Engineer: The target is FliS, a flagellar secretion chaperone from Halanaerobium, and the site is a mostly helical surface. The binder is a nanobody.

Target sequence: MQARSADQYKQMQIKTASPGKLLLMLYQGGLKFMKLAKKNIKAGKIEESHKNIIKAQNIILELQGTLDKKQGGEIAIQLENLYDYIYRELLQANLNKNTKHLDNVIPLVEELFLTYKEIIVNKGSKDTKKVKAEV

Starting nanobody: EVQLVESGGGLVQPGRSLTLSCAASGFTVSSAILGWYRQAPGKQRELVAAILGDLSGAADSVKGRFTISRDNAKNSIYLQMNSLRPEDTALYYCAALIFSGGGPSKYWGQGTQVTVSS

In silico complex, binder last:
Amino acid sequence: MQARSADQYKQMQIKTASPGKLLLMLYQGGLKFMKLAKKNIKAGKIEESHKNIIKAQNIILELQGTLDKKQGGEIAIQLENLYDYIYRELLQANLNKNTKHLDNVIPLVEELFLTYKEIIVNKGSKDTKKVKAEV
Amino acid sequence: EVQLVESGGGLVQPGRSLTLSCAASGFTVSSAILGWYRQAPGKQRELVAAILGDLSGAADSVKGRFTISRDNAKNSIYLQMNSLRPEDTALYYCAALIFSGGGPSKYWGQGTQVTVSS
Repeated sequence: MQARSADQYKQMQIKTASPGKLLLMLYQGGLKFMKLAKKNIKAGKIEESHKNIIKAQNIILELQGTLDKKQGGEIAIQLENLYDYIYRELLQANLNKNTKHLDNVIPLVEELFLTYKEIIVNKGSKDTKKVKAEV
Repeated sequence: EVQLVESGGGLVQPGRSLTLSCAASGFTVSSAILGWYRQAPGKQRELVAAILGDLSGAADSVKGRFTISRDNAKNSIYLQMNSLRPEDTALYYCAALIFSGGGPSKYWGQGTQVTVSS
């Protein structure tokens, strides 16, 4: 599939998705680009690794933009710190072309994704109405 | 020093309820991403319920039966397990993901055994 077609499909899903689904899509996209960048670095495909790391970093910035530090309390601050750490590790992976930095962040992002997935998809109560776009 | 100590496991009959507790020290539970995991013999550890801020949820396999909660004043998290089934038999762990010292750290408790049997 051409990258242009995938981007059009992603934009349509973003426009119609609930705030929780948008969050999960961002995590999945970020993981996709991080894993691609790791493969690119191992294969010596430096330009492709750069493109995929930038895409991953843009997704991390989008995730940071979802945080409501005023209403989110201590957990929003912790999430901001985690996202900032991920962003900085992605920068180091790109600068050094060292997969160690991707190995540091991919499992972390996978864990955050699974945690949010269980919360958003499998809620047991009325928390759906309290899932904020900023989360 | 971060510590997580589970308690409340035991042998229970199918259909009964059990409450697991996890006392945390060395961090505030309100600032962490928290979860209950379980590992049955011969299987991989799986997430069964999680709390992130004011949000909480449970895995499909236990949805409607298990509820995770947090008590910030007691610095503890809980797992209320209702309508227990033999397939819920497992070692249950609480876990916390914390950002401190410039990086993320994952902490686990020792686990508490839950056995559901006639």

Analyst: All structures and binding changes here come from computer predictions, with no laboratory measurement. Numbering runs sequentially along each chain and follows no antibody scheme.

Engineer: Is the nanobody variant with F to T at position 99, in CDR3, an improvement over the start?

Analyst: No, it's a large predicted step backward. F99 rests against target N81, L82 and Y85, with a backbone hydrogen bond to Q78. Threonine yields no reliable pose, perhaps because it is too small to cover that patch.

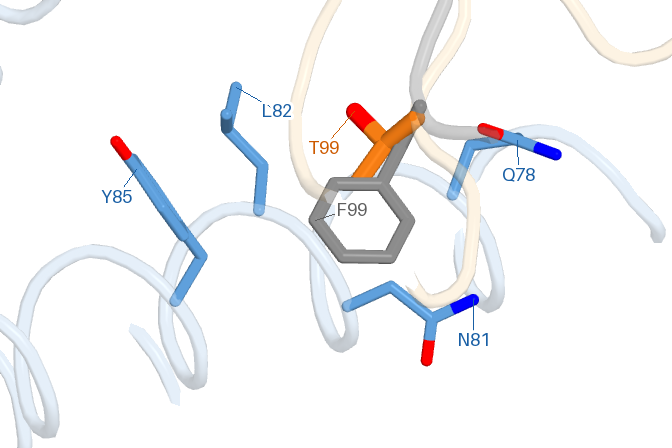
F to T at position 99, with the old side chain gray, the new one orange, and target Q78, N81, L82 and Y85 blue. Here and below, any dashes link polar atoms that lie close in one sampled model; the text counts only contacts that most of the models share.

Engineer: Is F to N at position 99 predicted to give the better binder?

Analyst: No, far worse than the start, and the complex is again uncertain. Both small polar replacements suggest that the ring's broad surface matters.

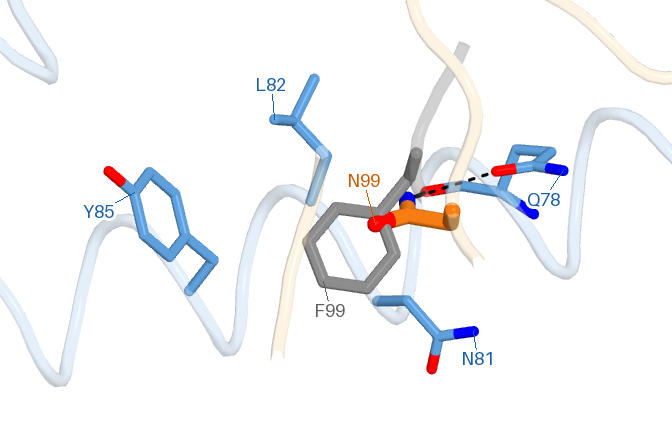
F to N at position 99, with target Q78, N81, L82 and Y85.

Engineer: What does A to V at position 59, in CDR2, do to binding?

Analyst: Predicted binding drops sharply. A59 makes a backbone hydrogen bond to target E118. Branched valine may crowd that close approach, though the variant cannot be placed with confidence.

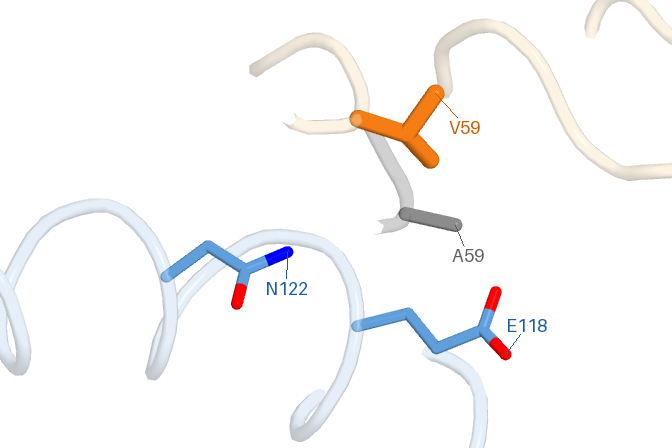
A to V at position 59, with target E118 and N122.

Engineer: Does L to E at position 55, in CDR2, make binding tighter or looser?

Analyst: Tighter, as modelled, so this becomes the best design so far. Leucine touches target I119, V131 and V135. Glutamate keeps I119 and forms a salt bridge with target K123, a charge pairing that probably explains the gain. Binder L52 also picks up target L79.

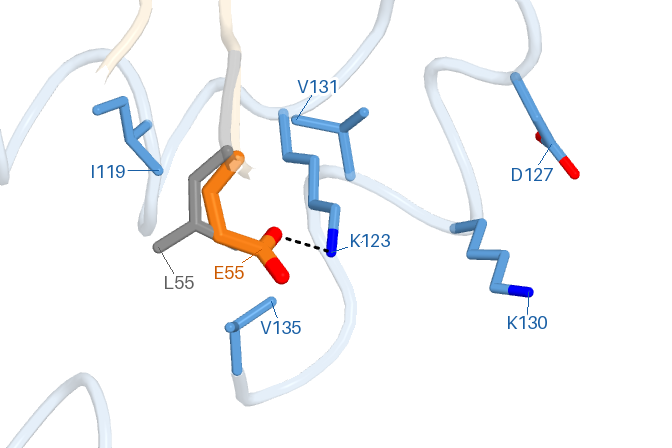
L to E at position 55, with target I119, K123, V131 and V135.

Engineer: Does L to Q at position 52, in CDR2, improve on that design?

Analyst: No, it's a major predicted setback, with no dependable pose. L52 lies against target I75, L79, T115 and Y116, a largely nonpolar patch where an amide would likely be costly to bury.

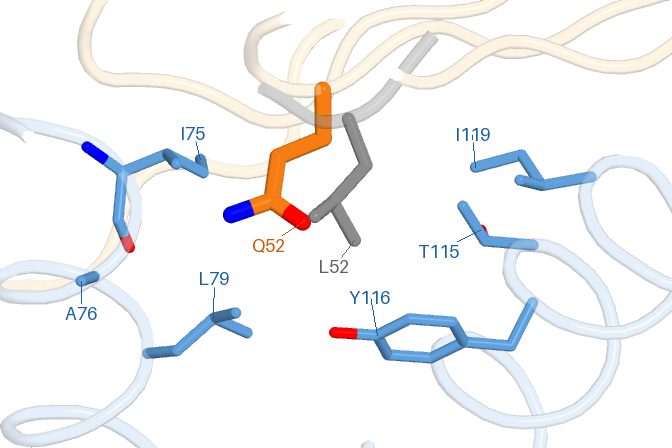
L to Q at position 52, laid onto the earlier design's pose, with target I75, L79, T115 and Y116.

Engineer: Is the variant with F to Y at position 99 expected to bind better?

Analyst: Yes, predicted better, and the edit carries forward. Tyrosine preserves phenylalanine's contacts with target Q78, N81, L82 and Y85 and adds a hydrogen bond to R88. It seems to supply both the ring and a useful hydroxyl.

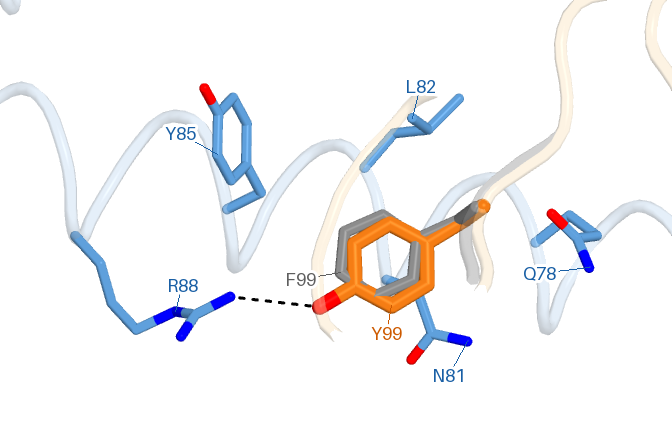
F to Y at position 99, with target Q78, N81, L82, Y85 and R88.

Engineer: Summarise the effect of G to Q at position 57, in CDR2.

Analyst: Greatly reduced predicted binding. G57 only grazes target E118, I119 and N122, yet glutamine leaves the docking unresolved. Space may be tight, or the loop may need glycine's backbone freedom.

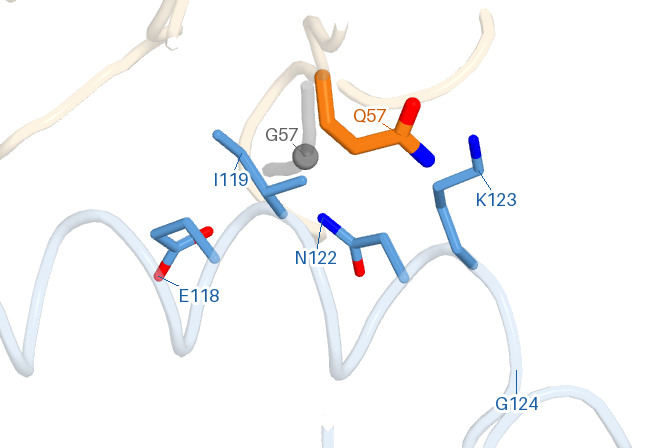
G to Q at position 57, with target E118, I119 and N122.

Engineer: With S to T at position 56, next door, is binding tighter or looser?

Analyst: Neither; predicted affinity roughly matches the best design so far, so serine stays. It brushes target I119, N122, K123 and K126, while threonine brushes only I119. These light contacts appear to count for little.

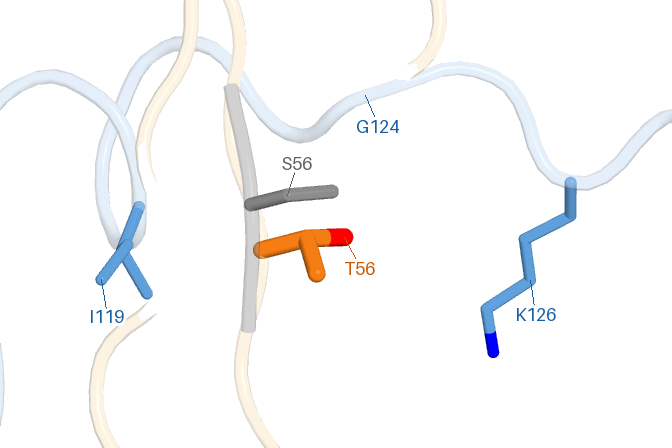
S to T at position 56, with target I119, G124 and K126.

Engineer: Is G to I at position 53, in CDR2, an improvement?

Analyst: No, the prediction is much poorer. Glycine just reaches target I75, and isoleucine gives no trustworthy arrangement. Although that neighbour is hydrophobic, a bulky side chain may clash or distort the loop.

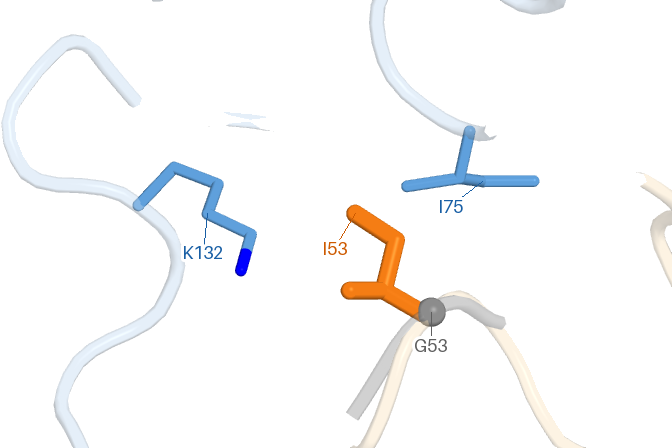
G to I at position 53, laid onto the earlier design's pose, with target I75 and K132.

Engineer: Does A to W at position 32, in CDR1, give a better binder?

Analyst: No, predicted far worse. Alanine skims target I75, and with tryptophan the placement becomes uncertain. Plausibly there is no room for so large a ring.

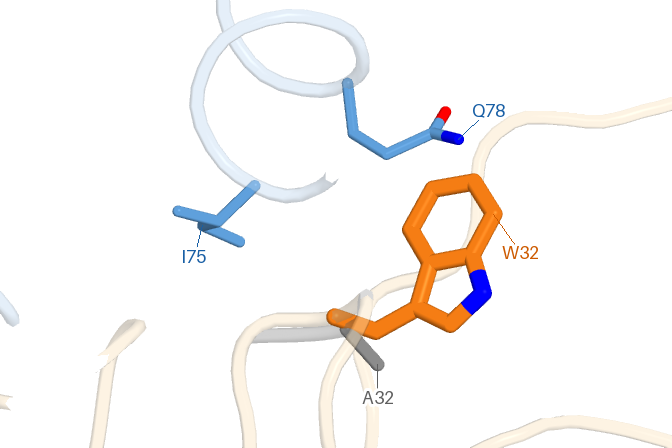
A to W at position 32, with target I75 and Q78.

Engineer: What is the consequence of E to I at position 55?

Analyst: Computed binding is much reduced. Isoleucine still meets target I119 but loses the salt bridge to K123. Glutamate outdoes both leucine and isoleucine here, which points to the value of its charge.

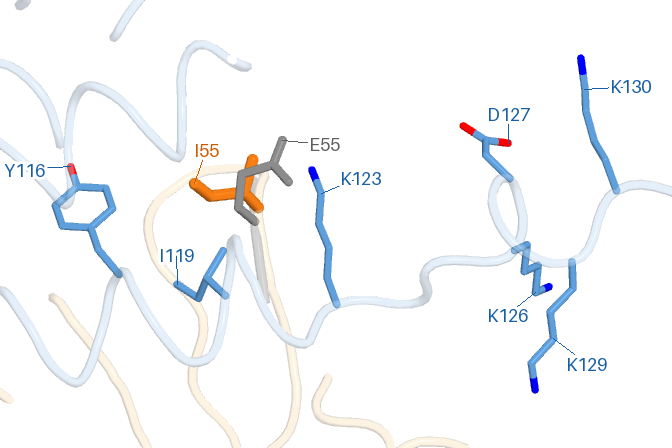
E to I at position 55, with target Y116, I119 and K123.

Engineer: Is the variant with L to I at position 52 tighter or looser?

Analyst: Predicted tighter, and it becomes the best design so far. Isoleucine keeps leucine's contacts with target I75, T115 and Y116 and adds I119, which binder A50 now meets too. Unlike glutamine it stays nonpolar, and its branching apparently fits the patch better.

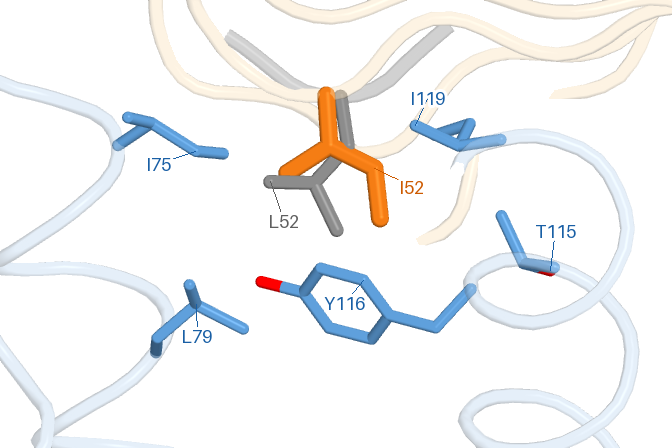
L to I at position 52, with target I75, T115, Y116 and I119.

Engineer: Does P to Y at position 104, in CDR3, improve on that?

Analyst: No, it's a big step backward in the prediction. Proline sits against target Y85 and L108; tyrosine keeps both and adds L82. Binder Y37 gains a hydrogen bond to target E111, while binder A50 loses target I119. These contacts don't explain so large a drop. Proline's rigidity may help shape the loop.

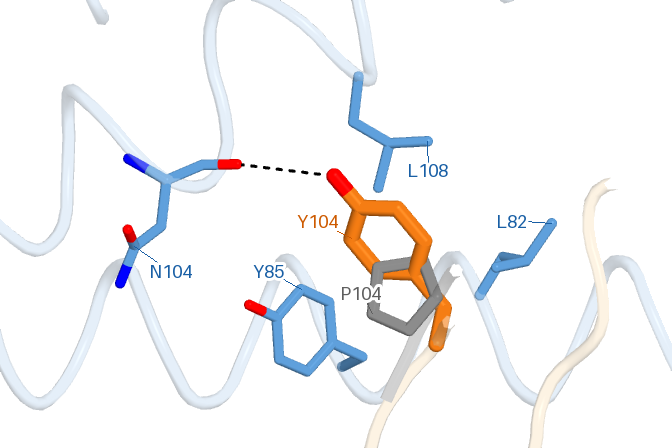
P to Y at position 104, with target L82, Y85 and L108.

Engineer: Is K to Q at position 106, in CDR3, predicted to be better?

Analyst: No, far worse. Lysine lies along target E111 and forms a salt bridge with it, whereas neutral glutamine hardly reaches it. Binder Y37 gains a hydrogen bond to that glutamate, seemingly a poor substitute for the charge pair.

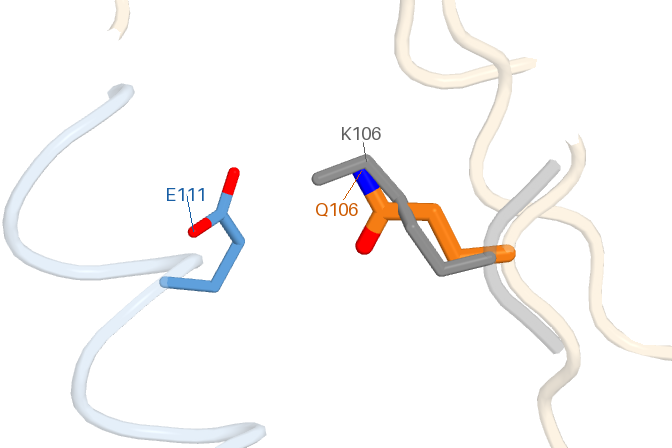
K to Q at position 106, with target E111.

Engineer: How does L to Q at position 97, in CDR3, affect binding?

Analyst: Predicted binding is reduced, though less severely. Both side chains contact target L108, so the contacts alone don't account for it. A polar amide is presumably a poorer partner for that leucine.

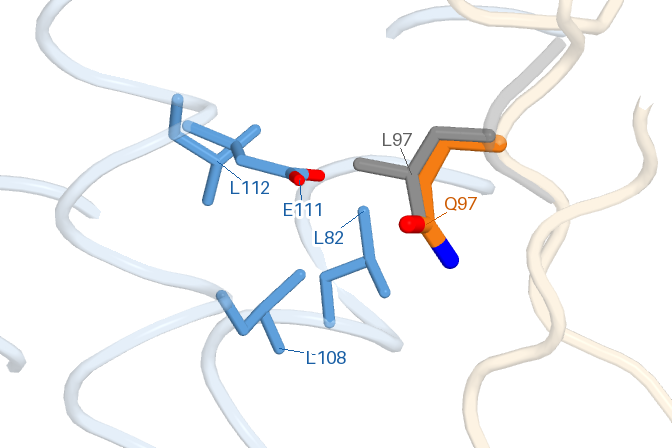
L to Q at position 97, with target L82, L108, E111 and L112.

Engineer: And G to D at position 57: tighter or looser?

Analyst: Much looser, as modelled. Glycine's faint contacts with target E118, I119 and N122 give way to an uncertain complex. Repulsion from E118 could contribute, but neutral glutamine also fares badly, so losing glycine is the likelier cause.

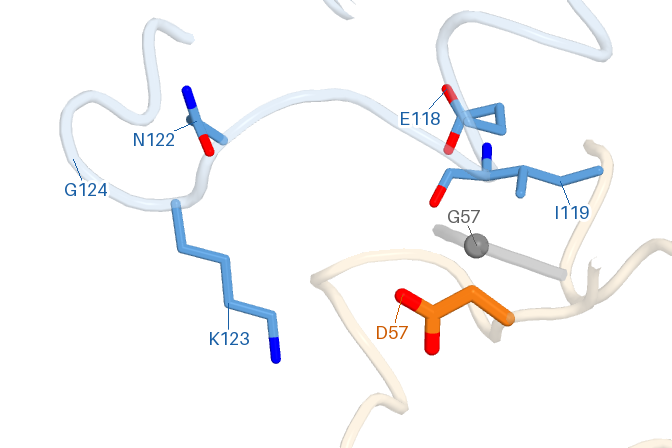
G to D at position 57, with target E118, I119 and N122.

Engineer: Which design comes out best overall?

Analyst: The one combining L to E at position 55, F to Y at position 99 and L to I at position 52. It is predicted to bind far better than the start, with a confidently modelled interface.

Its sequence: EVQLVESGGGLVQPGRSLTLSCAASGFTVSSAILGWYRQAPGKQRELVAAIIGDESGAADSVKGRFTISRDNAKNSIYLQMNSLRPEDTALYYCAALIYSGGGPSKYWGQGTQVTVSS

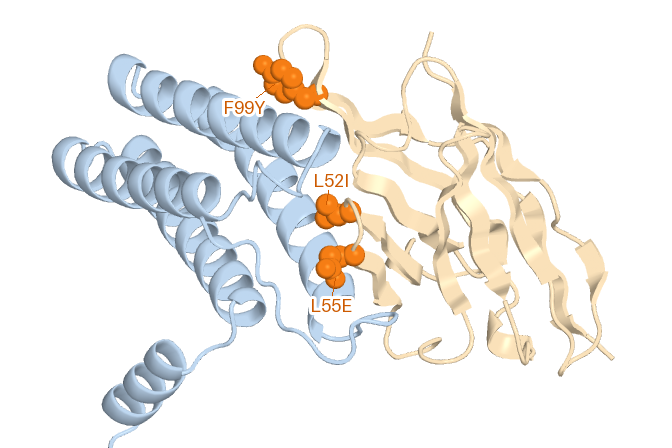
The final complex, with the target pale blue, the binder pale orange, and the side chains that differ from the start as orange spheres.

Engineer: What does this target want from a binder?

Analyst: The predictions favor well-fitted nonpolar contacts supported by complementary charges. In CDR3, that means an aromatic ring at 99 against target N81, L82 and Y85, preferably tyrosine to reach R88. It also means leucine at 97 and proline at 104 against target L108, and a positive lysine at 106 opposite target E111.

In CDR2, they favor isoleucine at 52 on target I75, T115, Y116 and I119, and a small alanine at 59 for the backbone hydrogen bond to target E118. Glutamate is preferred at 55, although its salt bridge to target K123 is not among the final design's main contacts, so that explanation stays tentative.

They disfavor small polar residues at binder position 99, glutamine at 52, 97 or 106, replacing the glycines at 53 and 57, and added bulk at 32, 59 or 104. A small residue that scarcely meets the target does not necessarily mark room for a larger one.